Researcher: The target is the chaperone NapD from Rhodospirillales: MLEGKQSIISRSRRAFIRGRTPHVASLLVQAWPDGIVATEAALNAIPGVESHGAAGPGKLIVTIDVDDDTGLVEAVSRIEAAKGVITVSLVYHQMDEGDAS

The starting binder is: SRRDLLRRIVEKMKQEYPDFSEEVEEIAEEILENIEKLGISDEDLQAFLIVGVPKLMKIRVRRRLRQ

A model of the two together, with the target as the first chain:
Amino acid sequence: MLEGKQSIISRSRRAFIRGRTPHVASLLVQAWPDGIVATEAALNAIPGVESHGAAGPGKLIVTIDVDDDTGLVEAVSRIEAAKGVITVSLVYHQMDEGDAS
Amino acid sequence: SRRDLLRRIVEKMKQEYPDFSEEVEEIAEEILENIEKLGISDEDLQAFLIVGVPKLMKIRVRRRLRQ
């Protein structure tokens, strides 16, 4: 569970001095259907996170668009902790090695 | 077949964003690889291709145009 987050953090620590490492990711989030509207609203309140509607009962397609590794770690953590969330599956993840632009 | 459906969806996305068809293809290929590892259902895979790929492509394009 945390090993994937630590791997991302480890790579970012080498880039930390240079500023930022942008991340784009997408997750499949399973949540209790009874509270899905409130769950989706909570996810959309997380910086860099957007829910794009249900993929089926209790399933949300969620994207993360953040500018650094700290933002990614916090986004994933807050998604996992959001009320009603049961599981989170990382489906897509891309890191850009950004210049200090 | 499953592969035929997925390819049709990917090709439709590439036609929707012709200037960025390479990015659409790259996103779709990674999703397909992760699906095999994650055991995600065919229904979830279709949803990711139809809903997720365009959103991810738009995010990546927006970032490239700003860089």
């Amino acid at each position: 569970m945390l090993e994937g987050k630590q791997s991302i953090i480890s790579r970012s620590r080498r880039a930390f001095i240079r500023g930022r490492t942008p991340h784009v990711a997408s997750l499949l989030v399973q949540a209790w259907p009874d509270g899905i509207v409130a769950t989706e609203a909570a996810l959309n309140a997380i910086p860099g996170v957007e829910s794009h509607g249900a993929a089926g009962p209790g399933k949300l397609i969620v994207t993360i668009d953040v500018d650094d590794d700290t933002g990614l770690v916090e986004a994933v953590s807050r998604i996992e902790a959001a009320k009603g969330v049961i599981t989170v599956s990382l489906v897509y993840h891309q890191m850009d090695e950004g210049d200090a632009s | 077949s499953r592969r035929d459906l997925l390819r049709r969806i990917v090709e439709k996305m590439k036609q929707e964003y012709p200037d960025f068809s390479e990015e659409v293809e790259e996103i779709a290929e990674e999703i397909l690889e992760n699906i095999e590892k994650l055991g995600i259902s065919d229904e979830d895979l279709q949803a990711f291709l139809i809903v997720g790929v365009p959103k991810l492509m738009k995010i990546r394009v927006r970032r490239r145009l700003r860089q």

Modeller: All structures and binding effects here are computational predictions, with no experimental measurements behind them.

Researcher: Would swapping the binder's alanine 47 to glutamate make it better?

Modeller: Probably not; predicted binding is worse. Either residue rests against the target's Ala55, but glutamate brings a charge that finds no partner, which may be the cost. The starting binder remains the template, the best design so far and the basis of the next mutant.

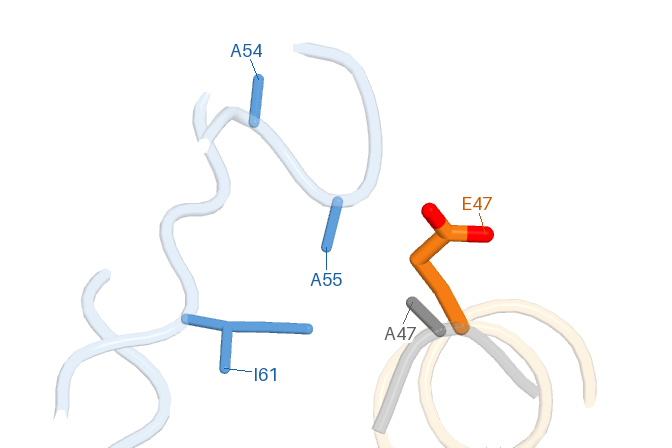
Alanine 47 to glutamate near the target's Ala55, with the old side chain gray, the new one orange and target residues blue. Here and below, any dashes link polar atoms that lie close in one sampled model; the description keeps to bonds found in a majority of the models.

Researcher: How's binding affected by arginine 63 to methionine?

Modeller: Negatively, in the prediction. Arg63, on the binder's third helix, forms salt bridges with the target's Asp65 and Asp67 and a hydrogen bond to its Val66 backbone. Methionine trades these for packing against the target's Val24 and Asp96, apparently a poor exchange at an acidic patch.

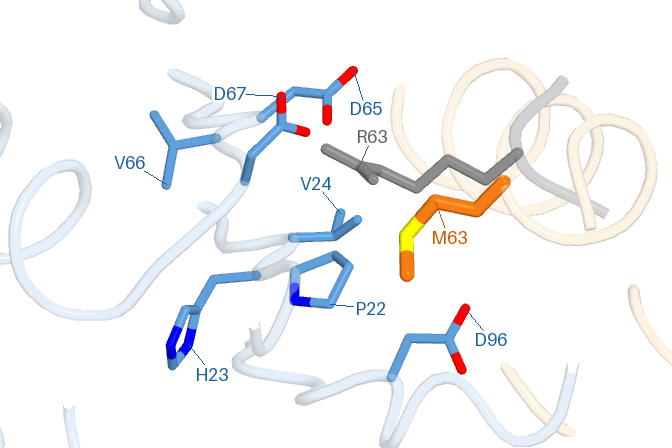
Arginine 63 to methionine, with the target's Val24, Asp65, Val66, Asp67 and Asp96.

Researcher: Does the isoleucine 59 to lysine mutant bind the target more tightly than the template?

Modeller: No; computed binding is weaker. Ile59 lies against the target's Val24, Thr63 and Asp65. Lysine gains salt bridges to the target's Glu50 and Asp65 but loses Thr63. Exposed salt bridges compete with water, so they may not repay the lost packing.

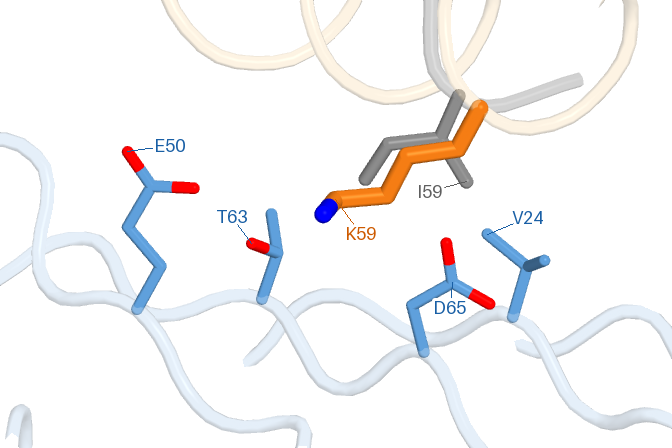
Isoleucine 59 to lysine among the target's Val24, Glu50, Thr63 and Asp65.

Researcher: Would leucine 56 to arginine improve the binder?

Modeller: Probably not; it looks far worse. Leu56 sits against the target's sheet at Ser26, Thr63 and Tyr92. With arginine the complex can't be modelled reliably, so I can only infer that a long, charged side chain is hard to bury there.

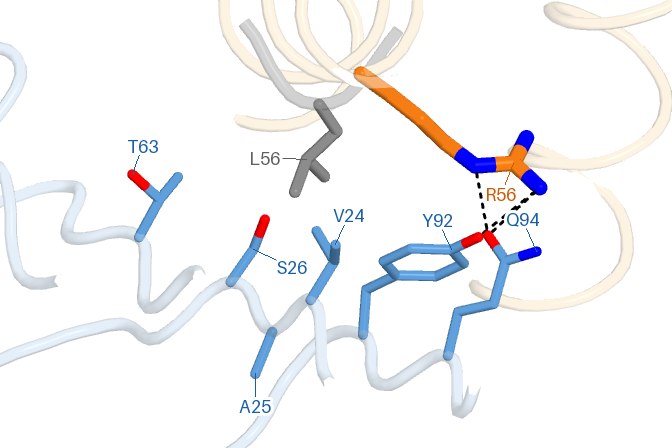
Leucine 56 to arginine, with the target's Ser26, Thr63 and Tyr92.

Researcher: What does arginine 63 to histidine do to binding?

Modeller: Very little, by prediction. Histidine gives up the salt bridges but touches the target's Asp65 and hydrogen-bonds to it. It also avoids arginine's closeness to the target's like-charged Arg20. These effects may balance, and the template keeps arginine.

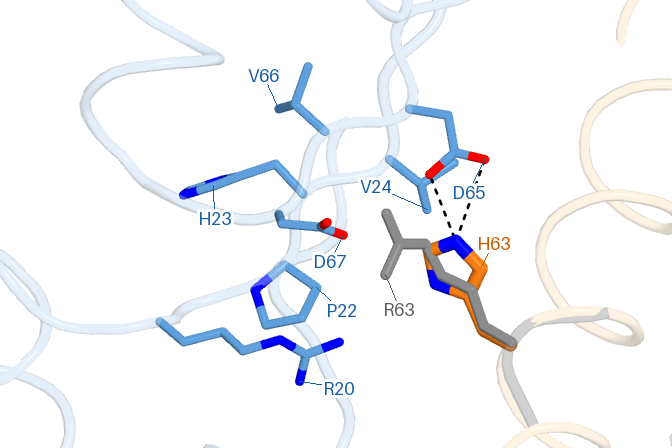
Arginine 63 to histidine, with the target's Arg20, Asp65 and Asp67.

Researcher: Is binding tighter with arginine 63 to serine?

Modeller: No; it's predicted to be far weaker, and no trustworthy binding arrangement emerges. Serine is polar but probably too short to reach the target's aspartates. Together, these swaps suggest that the position needs both reach and a polar end.

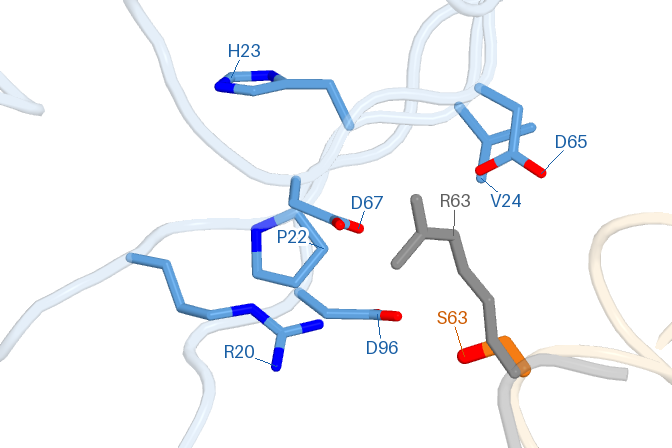
Arginine 63 to serine, with the mutant laid onto the template's pose near the target's Asp65 and Asp67.

Researcher: Would arginine 60 to leucine make a better binder?

Modeller: Probably, yes, and this mutant becomes the template. Arg60 lies against the target's Val24 and hydrogen-bonds to its Tyr92. Leucine only grazes those residues and the target's Gln94, while the binder's Arg63 now reaches Val24. The contacts don't clearly explain the gain; perhaps an uncharged side chain is easier to accommodate beside valine and tyrosine.

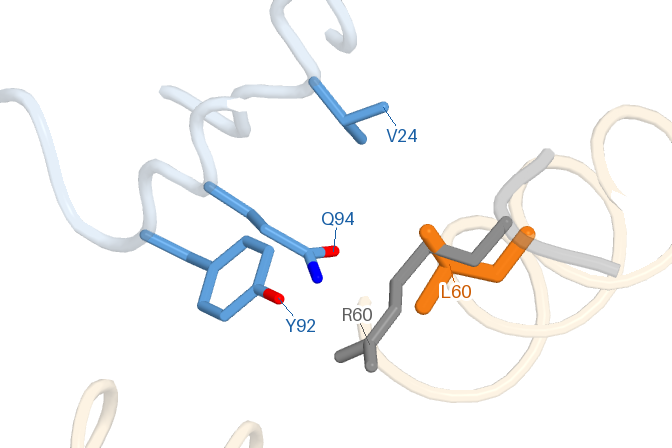
Arginine 60 to leucine beside the target's Val24, Tyr92 and Gln94.

Researcher: How's binding affected by asparagine 34 to glutamine?

Modeller: It isn't, really, in the model. Asn34, on the binder's second helix, touches the target's Val91 and hydrogen-bonds to its backbone. The longer glutamine keeps the packing without the bond, suggesting that the bond is dispensable. Asparagine stays.

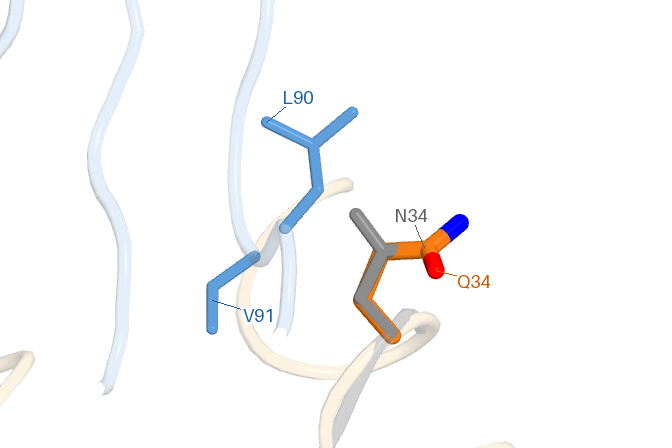
Asparagine 34 to glutamine by the target's Leu90 and Val91, with the old binder laid onto the new pose.

Researcher: Does the glycine 52 to alanine mutant bind more tightly than the template?

Modeller: No; predicted binding is weaker. Gly52, on the third helix, just brushes the target's Ile61, and alanine adds only a faint touch on its Ser26. Alanine usually favors helices, so the loss isn't obvious. Its methyl may approach the serine hydroxyl without offering it a partner.

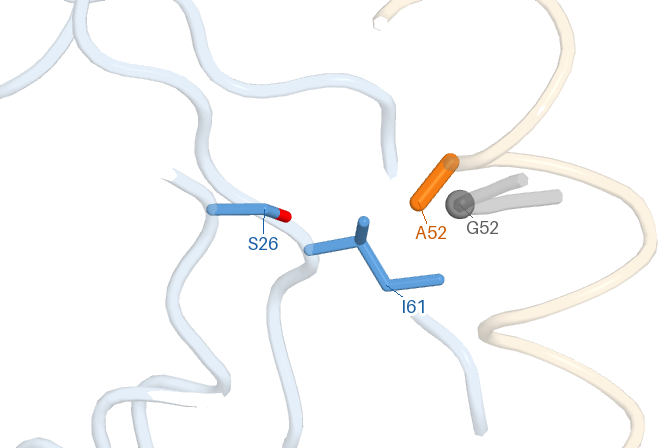
Glycine 52 to alanine, facing the target's Ser26 and Ile61.

Researcher: Would asparagine 34 to histidine help?

Modeller: Probably not; it looks worse. Histidine keeps both the packing on the target's Val91 and the backbone hydrogen bond, so the contacts don't account for the drop. The rigid ring may fit less comfortably than an amide.

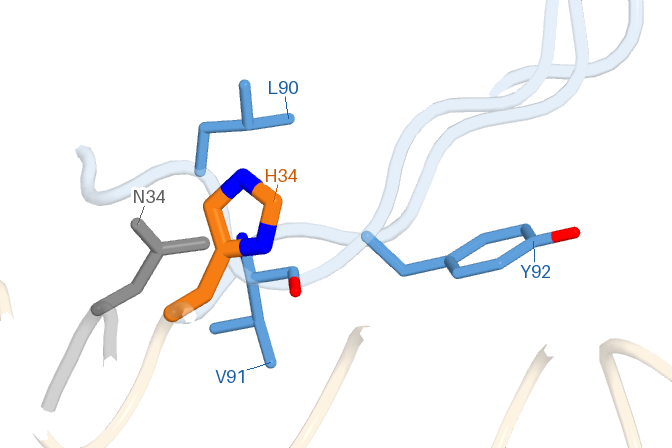
Asparagine 34 to histidine, with the target's Leu90, Val91 and Tyr92.

Researcher: How does glycine 52 to aspartate affect binding?

Modeller: Very positively, in the prediction, making this the new template. Aspartate hydrogen-bonds to the target's Ser26 and settles against its Ile61, which glycine hardly reaches. It seems to fill the gap while giving the hydroxyl the partner that alanine can't supply. Contacts shift elsewhere too, with the binder's Ile31 regaining the target's Tyr92.

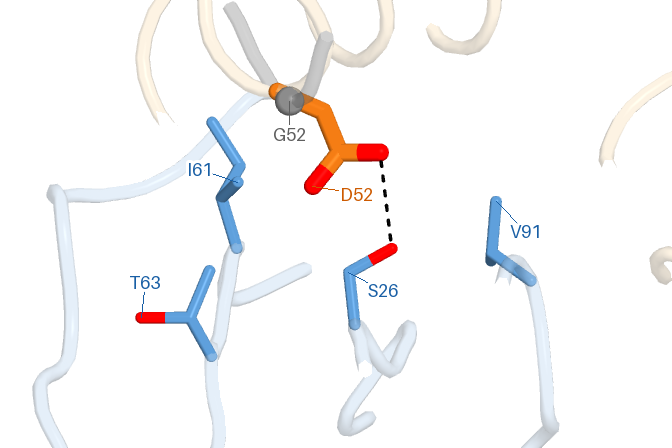
Glycine 52 to aspartate, facing the target's Ser26 and Ile61.

Researcher: Does phenylalanine 48 to isoleucine give tighter binding than that template?

Modeller: No; computed binding is much weaker. The binder's Phe48 spreads across a hydrophobic patch made of the target's Leu27, Leu28, Ala55, Ile61 and Val91. Isoleucine reaches only Leu28 and Ile61. It's hydrophobic too, but apparently too small to cover what the ring covers.

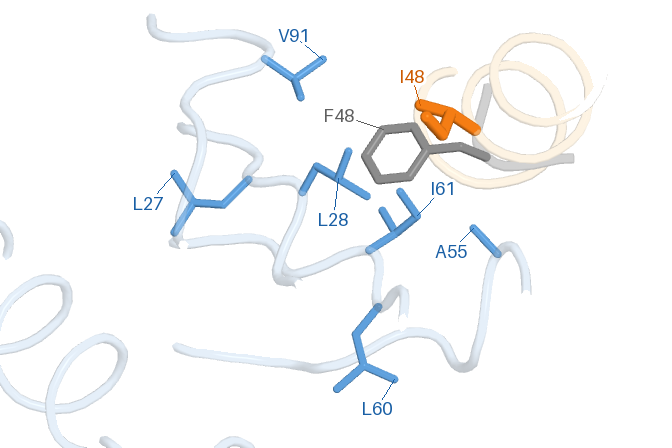
Phenylalanine 48 to isoleucine among the target's Leu27, Leu28, Ala55, Ile61 and Val91.

Researcher: Would lysine 55 to arginine make the binder better?

Modeller: Probably not; it looks far worse. Lys55 leans on the target's His52. Arginine keeps that contact and adds a hydrogen bond to it, plus a salt bridge to the target's Glu50, so the local contacts don't explain the result. Farther away, the binder's Ile31, Asn34 and Ile40 lose packing while other residues gain some, which may reflect a less favorable seating.

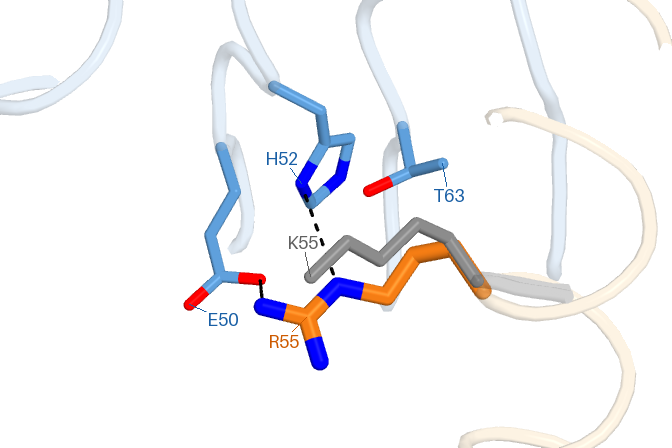
Lysine 55 to arginine near the target's Glu50 and His52.

Researcher: And how's binding affected by aspartate 52 to glutamate?

Modeller: Negatively, and by a large predicted margin. Glutamate still hydrogen-bonds to the target's Ser26 and touches its Ile61, and now packs against Ser26 as well. The binder's Ile31, Asn34 and Ile40 lose contacts here too. The extra methylene may crowd a space that aspartate just fits, so the template keeps Asp52.

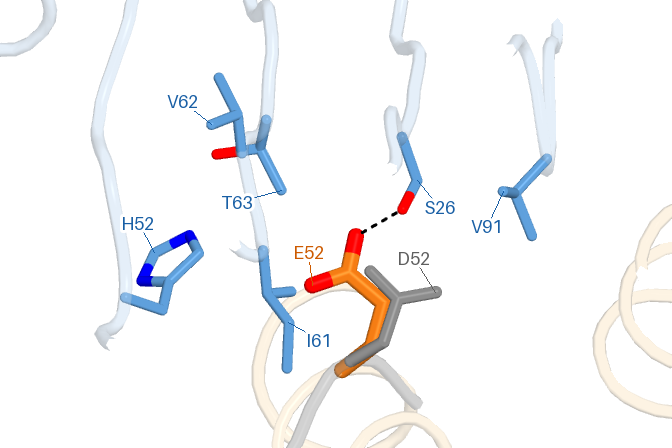
Aspartate 52 to glutamate, with the target's Ser26, Ile61 and Thr63.

Researcher: Does the leucine 56 to isoleucine mutant bind more tightly than the template?

Modeller: Yes, it's predicted to, and it becomes the template. Both residues touch the target's Ser26 and Tyr92. The difference appears elsewhere: the binder's Ile35 gains the target's Leu28 and Val91, and its Leu38 gains the target's Ser89. Branching nearer the backbone may let the binder settle more closely while this position stays hydrophobic.

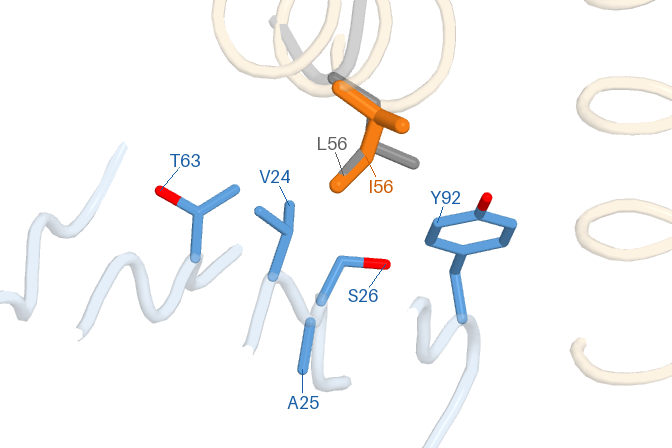
Leucine 56 to isoleucine beside the target's Ser26 and Tyr92.

Researcher: Would phenylalanine 48 to leucine be an improvement?

Modeller: Probably not; it looks far worse. Leucine holds the target's Leu28, Ile61 and Val91 but loses its Leu27 and Ala55. The binder's Ile35 and Leu38 also let go of Leu28. As with isoleucine, a smaller aliphatic side chain seems unable to replace the broad ring.

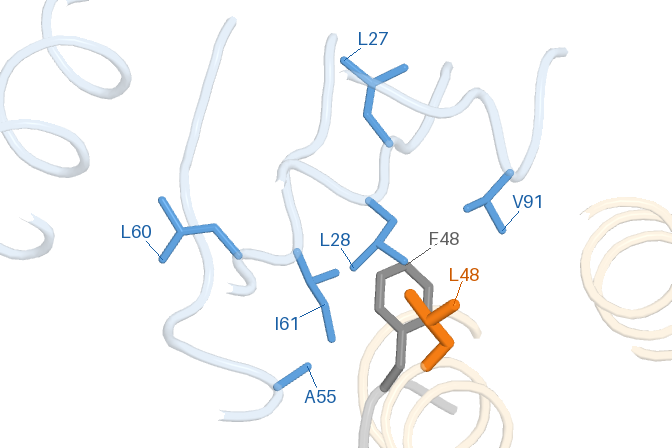
Phenylalanine 48 to leucine, with the target's Leu27, Leu28, Ala55, Ile61 and Val91.

Researcher: Which design is best overall?

Modeller: The one carrying arginine 60 to leucine, glycine 52 to aspartate and leucine 56 to isoleucine. It's predicted to bind far better than the start, with a confidently modelled interface. Its sequence is: SRRDLLRRIVEKMKQEYPDFSEEVEEIAEEILENIEKLGISDEDLQAFLIVDVPKIMKILVRRRLRQ

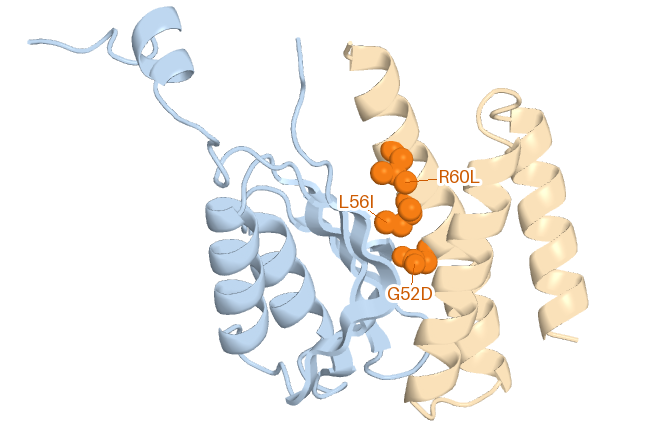
The final complex, with the target pale blue, the binder pale orange and side chains that differ from the start as orange spheres.

Researcher: So what does this target want from a binder?

Modeller: The predictions favor a largely hydrophobic face laid across the target's sheet, with a few well-placed polar groups. On the binder's third helix, they favor a broad ring at 48 over the target's Leu28, Ile61 and Val91, and a short aspartate at 52 to meet its Ser26. Binder positions 56, 59 and 60 do best with isoleucine, isoleucine and leucine, covering the target's Val24 and Tyr92. Position 63 suits arginine or histidine, which can reach the target's Asp65.

On the second helix, the binder's Ile27, Ile31, Ile35 and Leu38 cover the target's Leu28, Ser89, Val91 and Tyr92, though no mutant tests them. An amide, asparagine or glutamine, suits position 34.

The predictions argue against glutamate at binder position 47, shrinking the ring at 48, alanine or glutamate at 52, and positive charge at 56 or 59. They also disfavor histidine at 34, arginine at 55, and methionine or serine at 63. An added salt bridge doesn't ensure a predicted gain here; the fit of the side chain seems to matter more.